Scientist: The target is phosphoserine phosphatase from Actinomycetes, possibly just one domain of it: MTERMFDAVIADLDDTLTIDNSAVELLAALGIPRQRLTDLIRESESGQISQAVADQRLLALLTSSGRVGRAATETVFSKIRLRPSVTPMIRKFQQAGLRVGLISASFNTYVEHMAARLGVADWYSNVQLGFDDADALTKVNFTIDAAKLKHRQLHQFCIRHRVHPSRVLVAGDNEYDLQMFACTGRGVLMACPHNTQLHPQAWQVINRIDELAALAAPPPSAK

The starting minibinder is: FEGLTKEEREEGREEVYETAEEITDKLLALEKEARESGSERALKLVERMQDIFDETRVELINKLM

Predicted complex (target, then binder):
């Protein structure tokens, strides 16, 4: 009898399961220079501005060219491409009895959409987009310390499903995922040119997302 | 004198998980209320409670396993 190593798989979305990045694509569609979001995140993480100011500025940034409708954001998010093999890989994990969760620093409506598309019931986001009764974007809030939030969300997932963190396989691509890598001991880094410095902190480094399926599988009992 | 049975240890772990889940849900509800109120003071208090719980739950679960 071959015993599996894992009870769950947690995956980041952007740049881990996807080819496109949700924030990059949304800003492009809204005509907003990417650097303005980068600068706001740096100011927030450095402690230069408060959470309330960060929320206000992110809303102002997203609406800087006028009204932003829910449908416009959904159109952008519907075009985000998954890496090859992701959908059948997720189904294979679920068929093997693994719980699958998505933990993303991105927009609530984006993560919800992708979770539905992938058939994943457990998802967590950071940037909360709020729309009024006319479906106009009027509210934004987020947690500045995205790494800390992701780590907390991993534990919320583990508590809800009675899974010990050491039995969770985690896939991610950047520094926001490192606390999850550390507490599980089973972090898998989706390699890209910008993250080679993170290799020492990963349990495994992969170049194709389908390699994650092999890492999650129990060893063959008959070969 | 005998140690705890497998069933007794599993019940103790489940009680810890149930309590942790209840606290998690209450803190998430308080966070939602704090954000809806617009009070930075309320949100900072909830975040501090979340931080304390983060440290405490890990210690409890590890010691019972």
């Amino acid at each position: 009898m071959t015993e599996r190593m894992f009870d769950a798989v947690i995956a980041d979305l952007d740049d881990t399961l996807t080819i496109d990045n949700s924030a990059v694509e949304l800003l492009a569609a809204l005509g907003i220079p990417r650097q303005r979001l980068t600068d706001l995140i740096r100011e927030s993480e450095s402690g230069q501005i408060s959470q309330a100011v960060a929320d206000q500025r992110l809303l102002a940034l997203l609406t800087s060219s006028g009204r932003v409708g829910r449908a416009a954001t959904e159109t952008v998010f519907s075009k985000i491409r998954l890496r090859p093999s992701v959908t059948p890989m997720i189904r294979k994990f679920q068929q093997a009895g693994l719980r699958v969760g998505l933990i993303s620093a991105s927009f609530n409506t984006y993560v919800e959409h992708m979770a539905a598309r992938l058939g994943v019931a457990d998802w967590y986001s950071n940037v909360q987009l709020g729309f009024d009764d006319a479906d106009a974007l009027t509210k934004v809030n987020f947690t500045i310390d995205a790494a800390k939030l992701k780590h907390r969300q991993l534990h919320q997932f583990c508590i809800r499903h009675r899974v010990h963190p050491s039995r969770v396989l985690v896939a991610g691509d950047n520094e926001y995922d490192l606390q999850m890598f550390a507490c599980t001991g089973r972090g898998v880094l989706m390699a890209c040119p910008h993250n080679t410095q993170l290799h020492p902190q990963a349990w495994q480094v992969i170049n194709r997302i389908d390699e994650l399926a092999a890492l999650a599988a129990p060893p063959p009992s008959a070969k | 004198f005998e140690g705890l049975t497998k069933e007794e240890r599993e019940e103790g772990r489940e009680e810890v998980y149930e309590t942790a889940e209840e606290i998690t849900d209450k803190l998430l509800a308080l966070e939602k209320e704090a954000r809806e109120s617009g009070s930075e003071r309320a949100l900072k208090l909830v975040e501090r409670m979340q931080d304390i719980f983060d440290e405490t739950r890990v210690e409890l679960i590890n010691k019972l396993m």

Where do they meet?

Colleague: None of these binders has been made or assayed; the structures and binding effects are predictions. The binder's two helices lie against a target helix bearing Lys148, Arg152, His155, Gln156, Ile159 and Arg160, followed by a loop with Arg162 and His164. The binder also reaches target residues Ser50 to Ala52. The starting design is our first baseline.

Scientist: What happens with E14D and L28Y? Binder Glu14 forms a salt bridge with target Arg162, and binder Leu28 rests against target Gln156.

Colleague: Computed binding stays about level, so neither is kept. The shorter Asp14 retains the charge and the salt bridge, while Tyr28 finds no lasting contact.

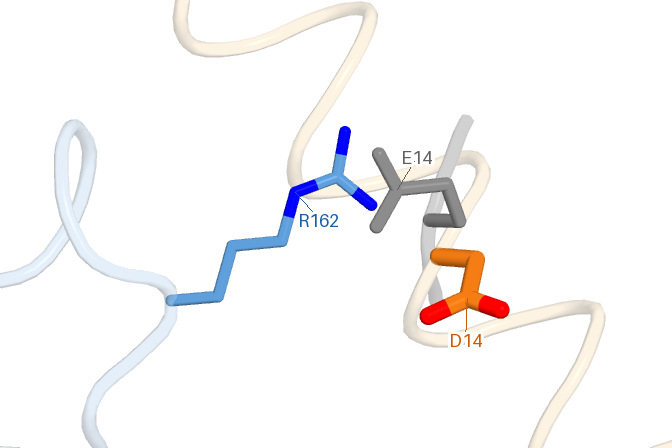
E14D beside target Arg162, with the old side chain gray, the new one orange and target residues blue. Throughout, dashed lines are the polar contacts of just the one model drawn; some don't hold up in repeat predictions, and the text doesn't count them.

Scientist: And E36A? Binder Glu36 only grazes target Lys139.

Colleague: It is expected to make little difference. Alanine grazes the same lysine, which suggests the acid contributes little there.

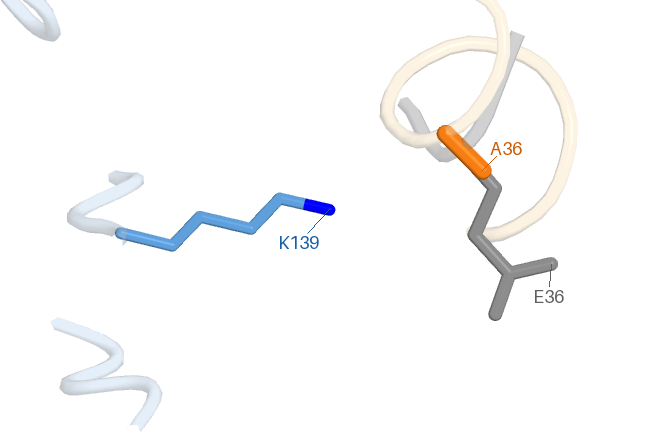
E36A near target Lys139.

Scientist: Binder Asn62 just brushes target His164. What does N62F do?

Colleague: Computed binding holds steady. The ring lies against target His155, Cys158, Ile159 and Pro165, and its backbone hydrogen-bonds to His164. However, binder Met65 leaves that histidine and binder Glu47 loses its bridge to target Arg152, so gains and losses may cancel.

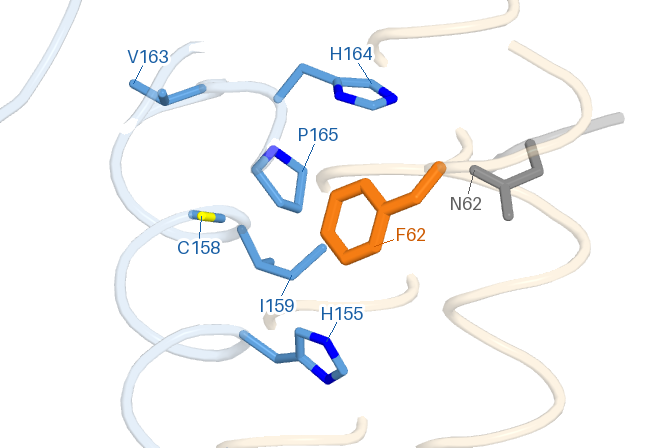
N62F with target His155, Cys158, Ile159, His164 and Pro165.

Scientist: How about R35T? Binder Arg35 pairs with target Asp55, touches Asn141 and hydrogen-bonds to Thr143.

Colleague: There is no real change in computed binding. Thr35 makes no stable contact, but binder Glu31 picks up a salt bridge to target Arg152. The arginine's contacts appear dispensable or replaceable.

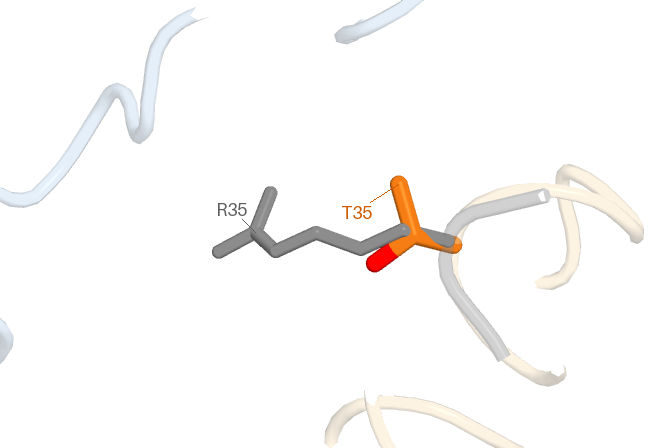
R35T, with the old binder overlaid on the new pose and no target residue near enough to draw.

Scientist: What about D51P, where binder Asp51 bridges to target Lys148 and Arg152?

Colleague: Computed binding goes down sharply. Pro51 makes neither bridge, and binder Glu47 loses its bridges to the same pair. Proline removes the charge and lacks the backbone hydrogen a helix relies on, so both lost attraction and distortion could contribute.

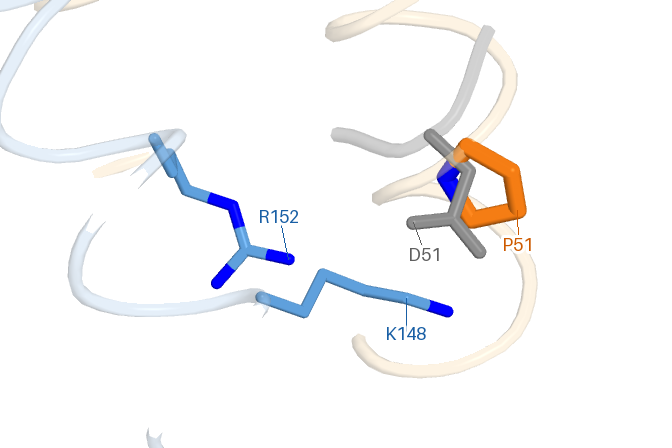
D51P facing target Lys148 and Arg152.

Scientist: Binder Arg57 lies against target His155 and Ile159. How does R57K fare?

Colleague: It is expected neither to help nor to hurt. Lysine touches the same residues, probably because it offers a similar flexible hydrocarbon stem with a positive tip.

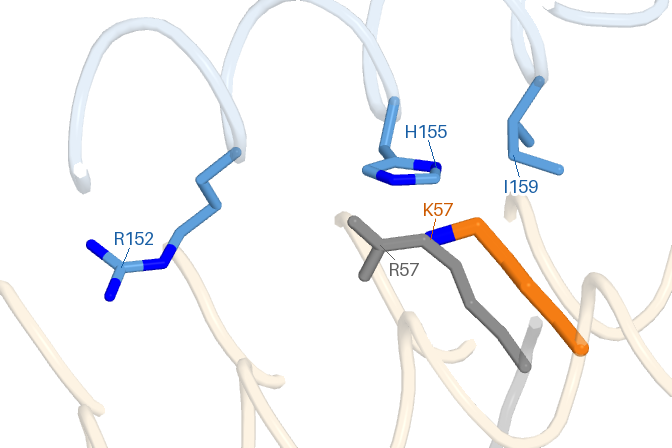
R57K with target Arg152, His155 and Ile159.

Scientist: And L28Y alone, replacing the leucine on target Gln156?

Colleague: That mutation is expected to hurt. Tyr28 fails to hold the contact, perhaps because its rigid ring fits less well. The earlier variant that also carries E14D shows no such drop, and the contacts don't clearly explain the difference.

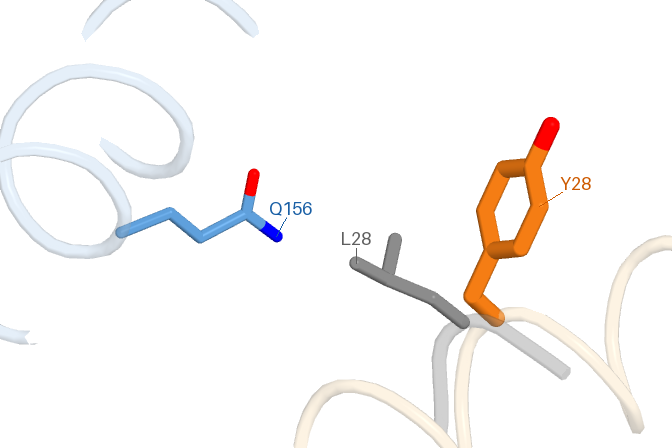
L28Y beside target Gln156.

Scientist: Take E40Q with V58E. Binder Glu40 hydrogen-bonds to target Ser50 and the Ala52 backbone, while binder Val58 skims target His155.

Colleague: Computed binding is much the same. Gln40 rests on target Ser50 without those hydrogen bonds, and Glu58 has no consistent partner. The bonds may be worth little, as is common where water competes for them.

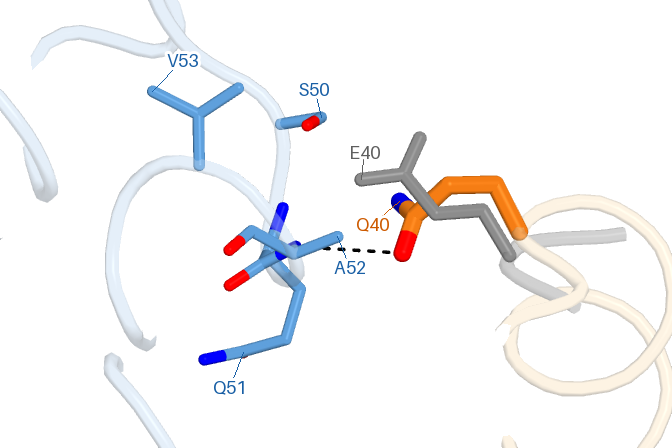
E40Q with target Ser50, Gln51, Ala52 and Val53.

Scientist: What if E40A trims away that glutamate's reach to target Ser50 and Ala52?

Colleague: Again, computed binding hardly moves. Ala40 has no regular contact with the target, which supports the idea that glutamate adds little here.

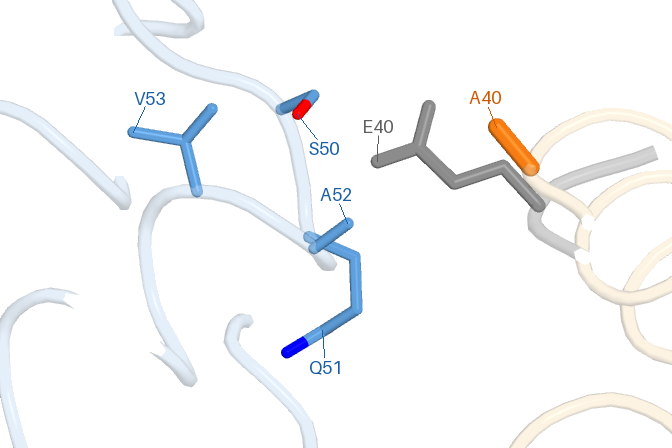
E40A with target Ser50, Gln51, Ala52 and Val53.

Scientist: How about Y17W with R35T? Binder Tyr17 sits on target Ile159 and Arg162, and binder Arg35 meets target Asp55, Asn141 and Thr143.

Colleague: Computed binding goes down. Trp17 keeps the tyrosine's partners and adds target Val163, while Thr35 disengages. Binder Glu14 and Glu21 both lose their bridges to target Arg162. Since R35T alone is neutral, the bulkier ring is the likely cause, at least in this combination.

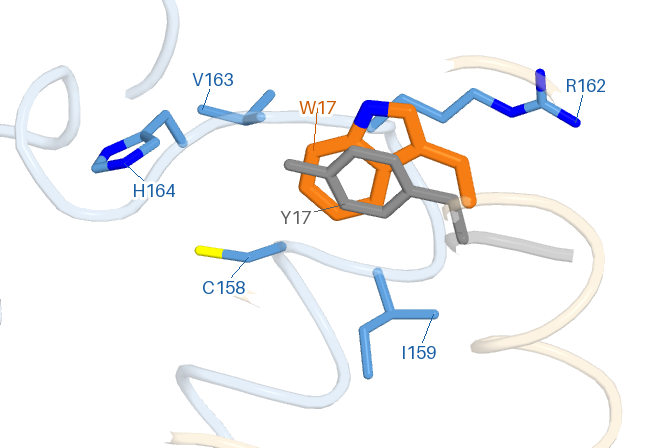
Y17W among target Cys158, Ile159, Arg162, Val163 and His164.

Scientist: And E14Y with E40V? The first glutamate pairs with target Arg162, and the second meets target Ser50 and Ala52.

Colleague: The pair leaves computed binding about where it is, so the starting design remains the baseline. Tyr14 leans on target Arg162 without a salt bridge, and Val40 makes no lasting contact. Neither glutamate seems essential.

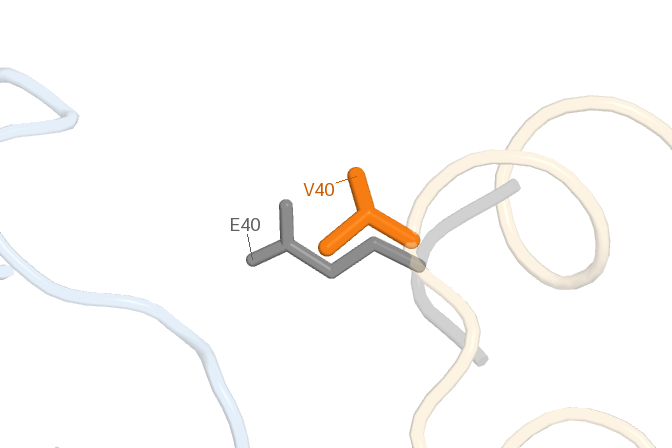
E40V, with the old binder superimposed on the new pose and no target residue within drawing range.

Scientist: Binder Gln50 rests against target Arg152. What does Q50E do?

Colleague: Computed binding goes up, and this variant becomes the baseline. Glu50 keeps the contact and adds a salt bridge to that arginine. A negative charge on a side chain of nearly the same shape plausibly suits this basic patch, although binder Glu47 loses its bridge to target Lys148.

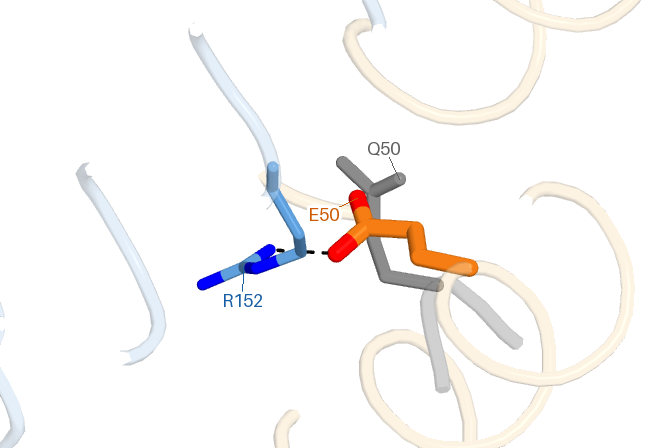
Q50E beside target Arg152.

Scientist: From there, what about E40D with E50Q? Binder Glu40 now touches target Ser50 and Gln51, bonding to the latter's backbone, and binder Glu50 has its bridge to target Arg152.

Colleague: Together they are expected to help, giving a new baseline. Asp40 touches target Ser50 and keeps the backbone bond, while Gln50 stays on target Arg152 without the bridge. Because E50Q restores the original residue, E40D is the only difference from the start and accounts for the gain over it. The shorter acid may hold the backbone with less loss of flexibility.

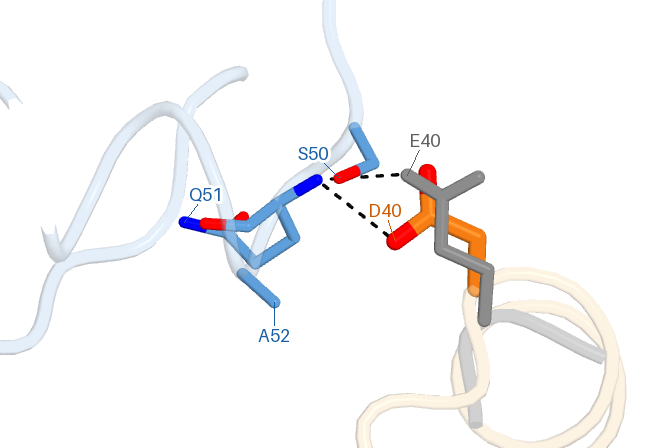
E40D with target Ser50, Gln51 and Ala52.

Scientist: What of T24E with N62T? Binder Thr24 lightly touches target Gln156 and Ile159, and binder Asn62 hydrogen-bonds to target His164.

Colleague: They are expected to hurt badly, and neither is kept. Glu24 gains a hydrogen bond to target Gln156, and Thr62 preserves the bond to target His164, but binder Glu47 loses its hold on target Arg152. Confining a charge near target Ile159 might be costly, though this variant cannot separate the mutations.

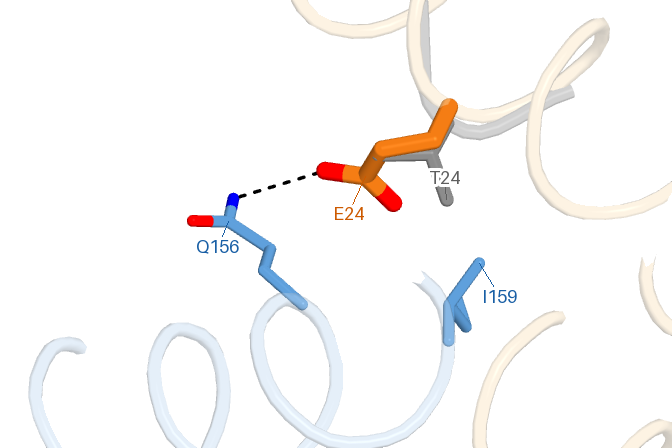
T24E near target Gln156 and Ile159.

Scientist: And D54Y with R57F? Binder Asp54 touches target His155, while binder Arg57 hydrogen-bonds to that histidine and lies on target Ile159.

Colleague: Computed binding goes up, and both join the baseline. Tyr54 spreads across target Arg152, His155, Gln156 and Ile159, hydrogen-bonding to the glutamine. Phe57 covers target Ile159, and binder Tyr17 gains bonds to the backbone of target Val163 and His164. Broader coverage of the target helix probably explains the gain, which belongs to the pair.

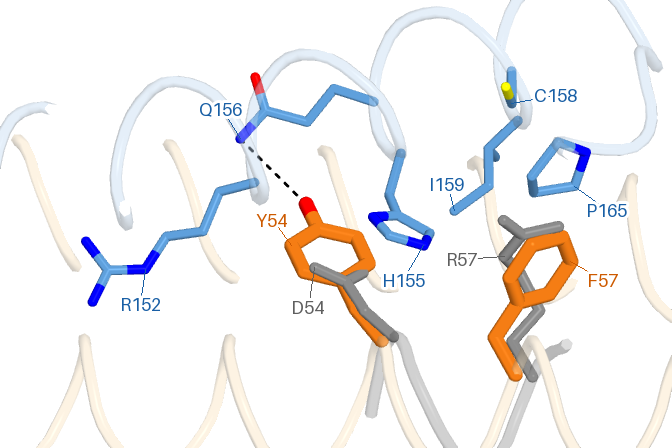
D54Y and R57F with target Arg152, His155, Gln156, Cys158, Ile159 and Pro165.

Scientist: Binder Phe57 is on target Ile159, and binder Asn62 bonds to target His164. What happens with F57V and N62T?

Colleague: Computed binding is essentially unchanged, so the baseline stands. Val57 and Thr62 keep those contacts, although binder Tyr17 loses its bonds to the target backbone. Position 57 apparently doesn't need a ring. Seeing N62T tolerated here also points toward T24E as the source of the earlier large drop, without proving it.

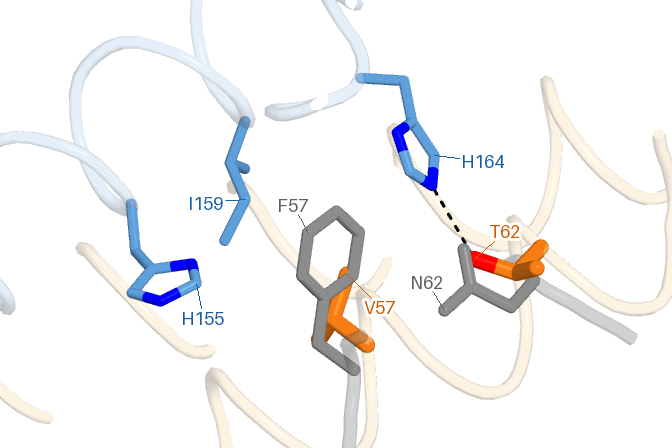
F57V and N62T with target His155, Ile159 and His164.

Scientist: What about D40K? In this baseline, binder Asp40 touches target Ser50 and Gln51 and bonds to the target backbone at Gln51 and Ala52.

Colleague: Computed binding goes down, so aspartate stays. Lys40 loses those contacts and merely brushes target Gly47. A carboxylate can accept hydrogen bonds from backbone amides, whereas lysine's long, positive side chain cannot, which likely explains the loss.

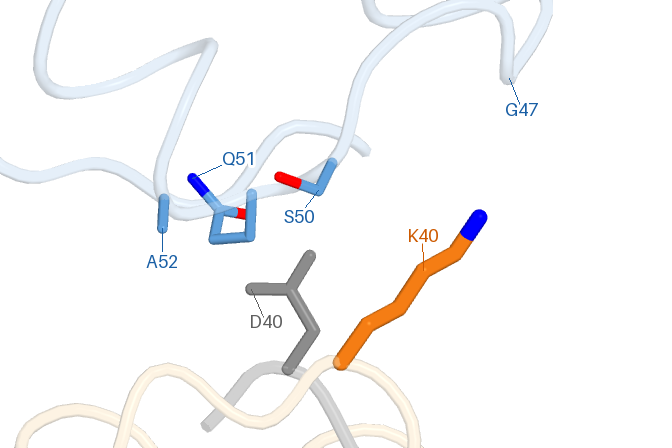
D40K with target Gly47, Ser50, Gln51 and Ala52.

Scientist: And D40E with I61L? Binder Asp40 has those same contacts, and binder Ile61 lies against target His164.

Colleague: No clear change in binding is expected, and neither is adopted. Glu40 keeps target Ser50 and the bond to the Gln51 backbone, while Leu61 still meets target His164. Aspartate's edge over glutamate may therefore depend on context, or I61L may offset its loss.

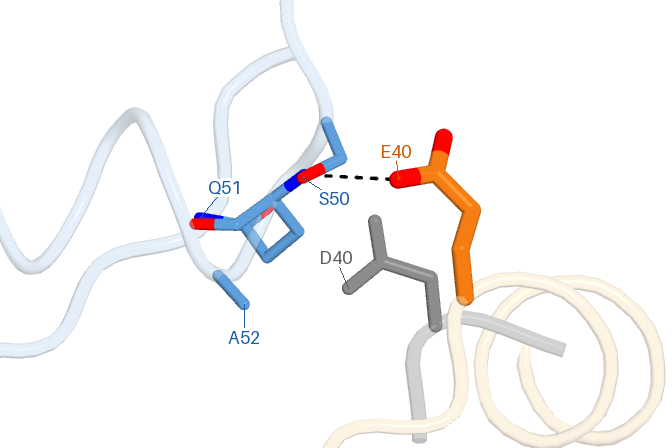
D40E with target Ser50, Gln51 and Ala52.

Scientist: Which design comes out best overall?

Colleague: The one carrying E40D, D54Y and R57F, whose computed binding is far above the start's and whose interface is confidently predicted: FEGLTKEEREEGREEVYETAEEITDKLLALEKEARESGSDRALKLVERMQDIFYETFVELINKLM

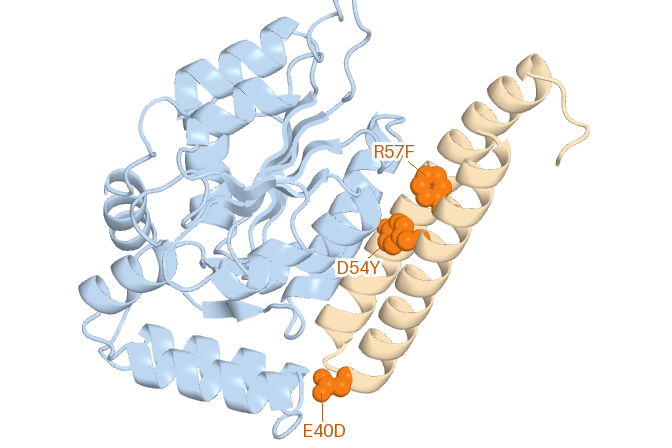
The final complex, with the target pale blue, the binder pale orange and side chains that differ from the start as orange spheres.

Scientist: So what does this target want from a binder?

Colleague: The predictions favor acids facing its basic residues. Binder Asp51 pairs with target Lys148 and Arg152, supported by binder Glu47, while binder Glu21 and Asp25 meet target Arg162 and Arg160. Glutamate at binder position 50 is also expected to help in the starting design.

They also favor nonpolar cover around target Ile159, supplied by binder Tyr17, Ala20, Phe53, Tyr54 and Phe57, with the tyrosines adding hydrogen bonds. At binder position 40, they lean toward a short acid that can bond to the target backbone at Gln51 and Ala52. Binder positions 14, 35, 36, 57 and 62 appear more tolerant.

They argue against proline at binder position 51, lysine at 40 and tyrosine alone at 28. Glutamate at 24 and tryptophan at 17 look unfavorable too, though that evidence comes from paired mutations. Added contacts do not always raise computed binding, particularly when salt bridges are lost elsewhere.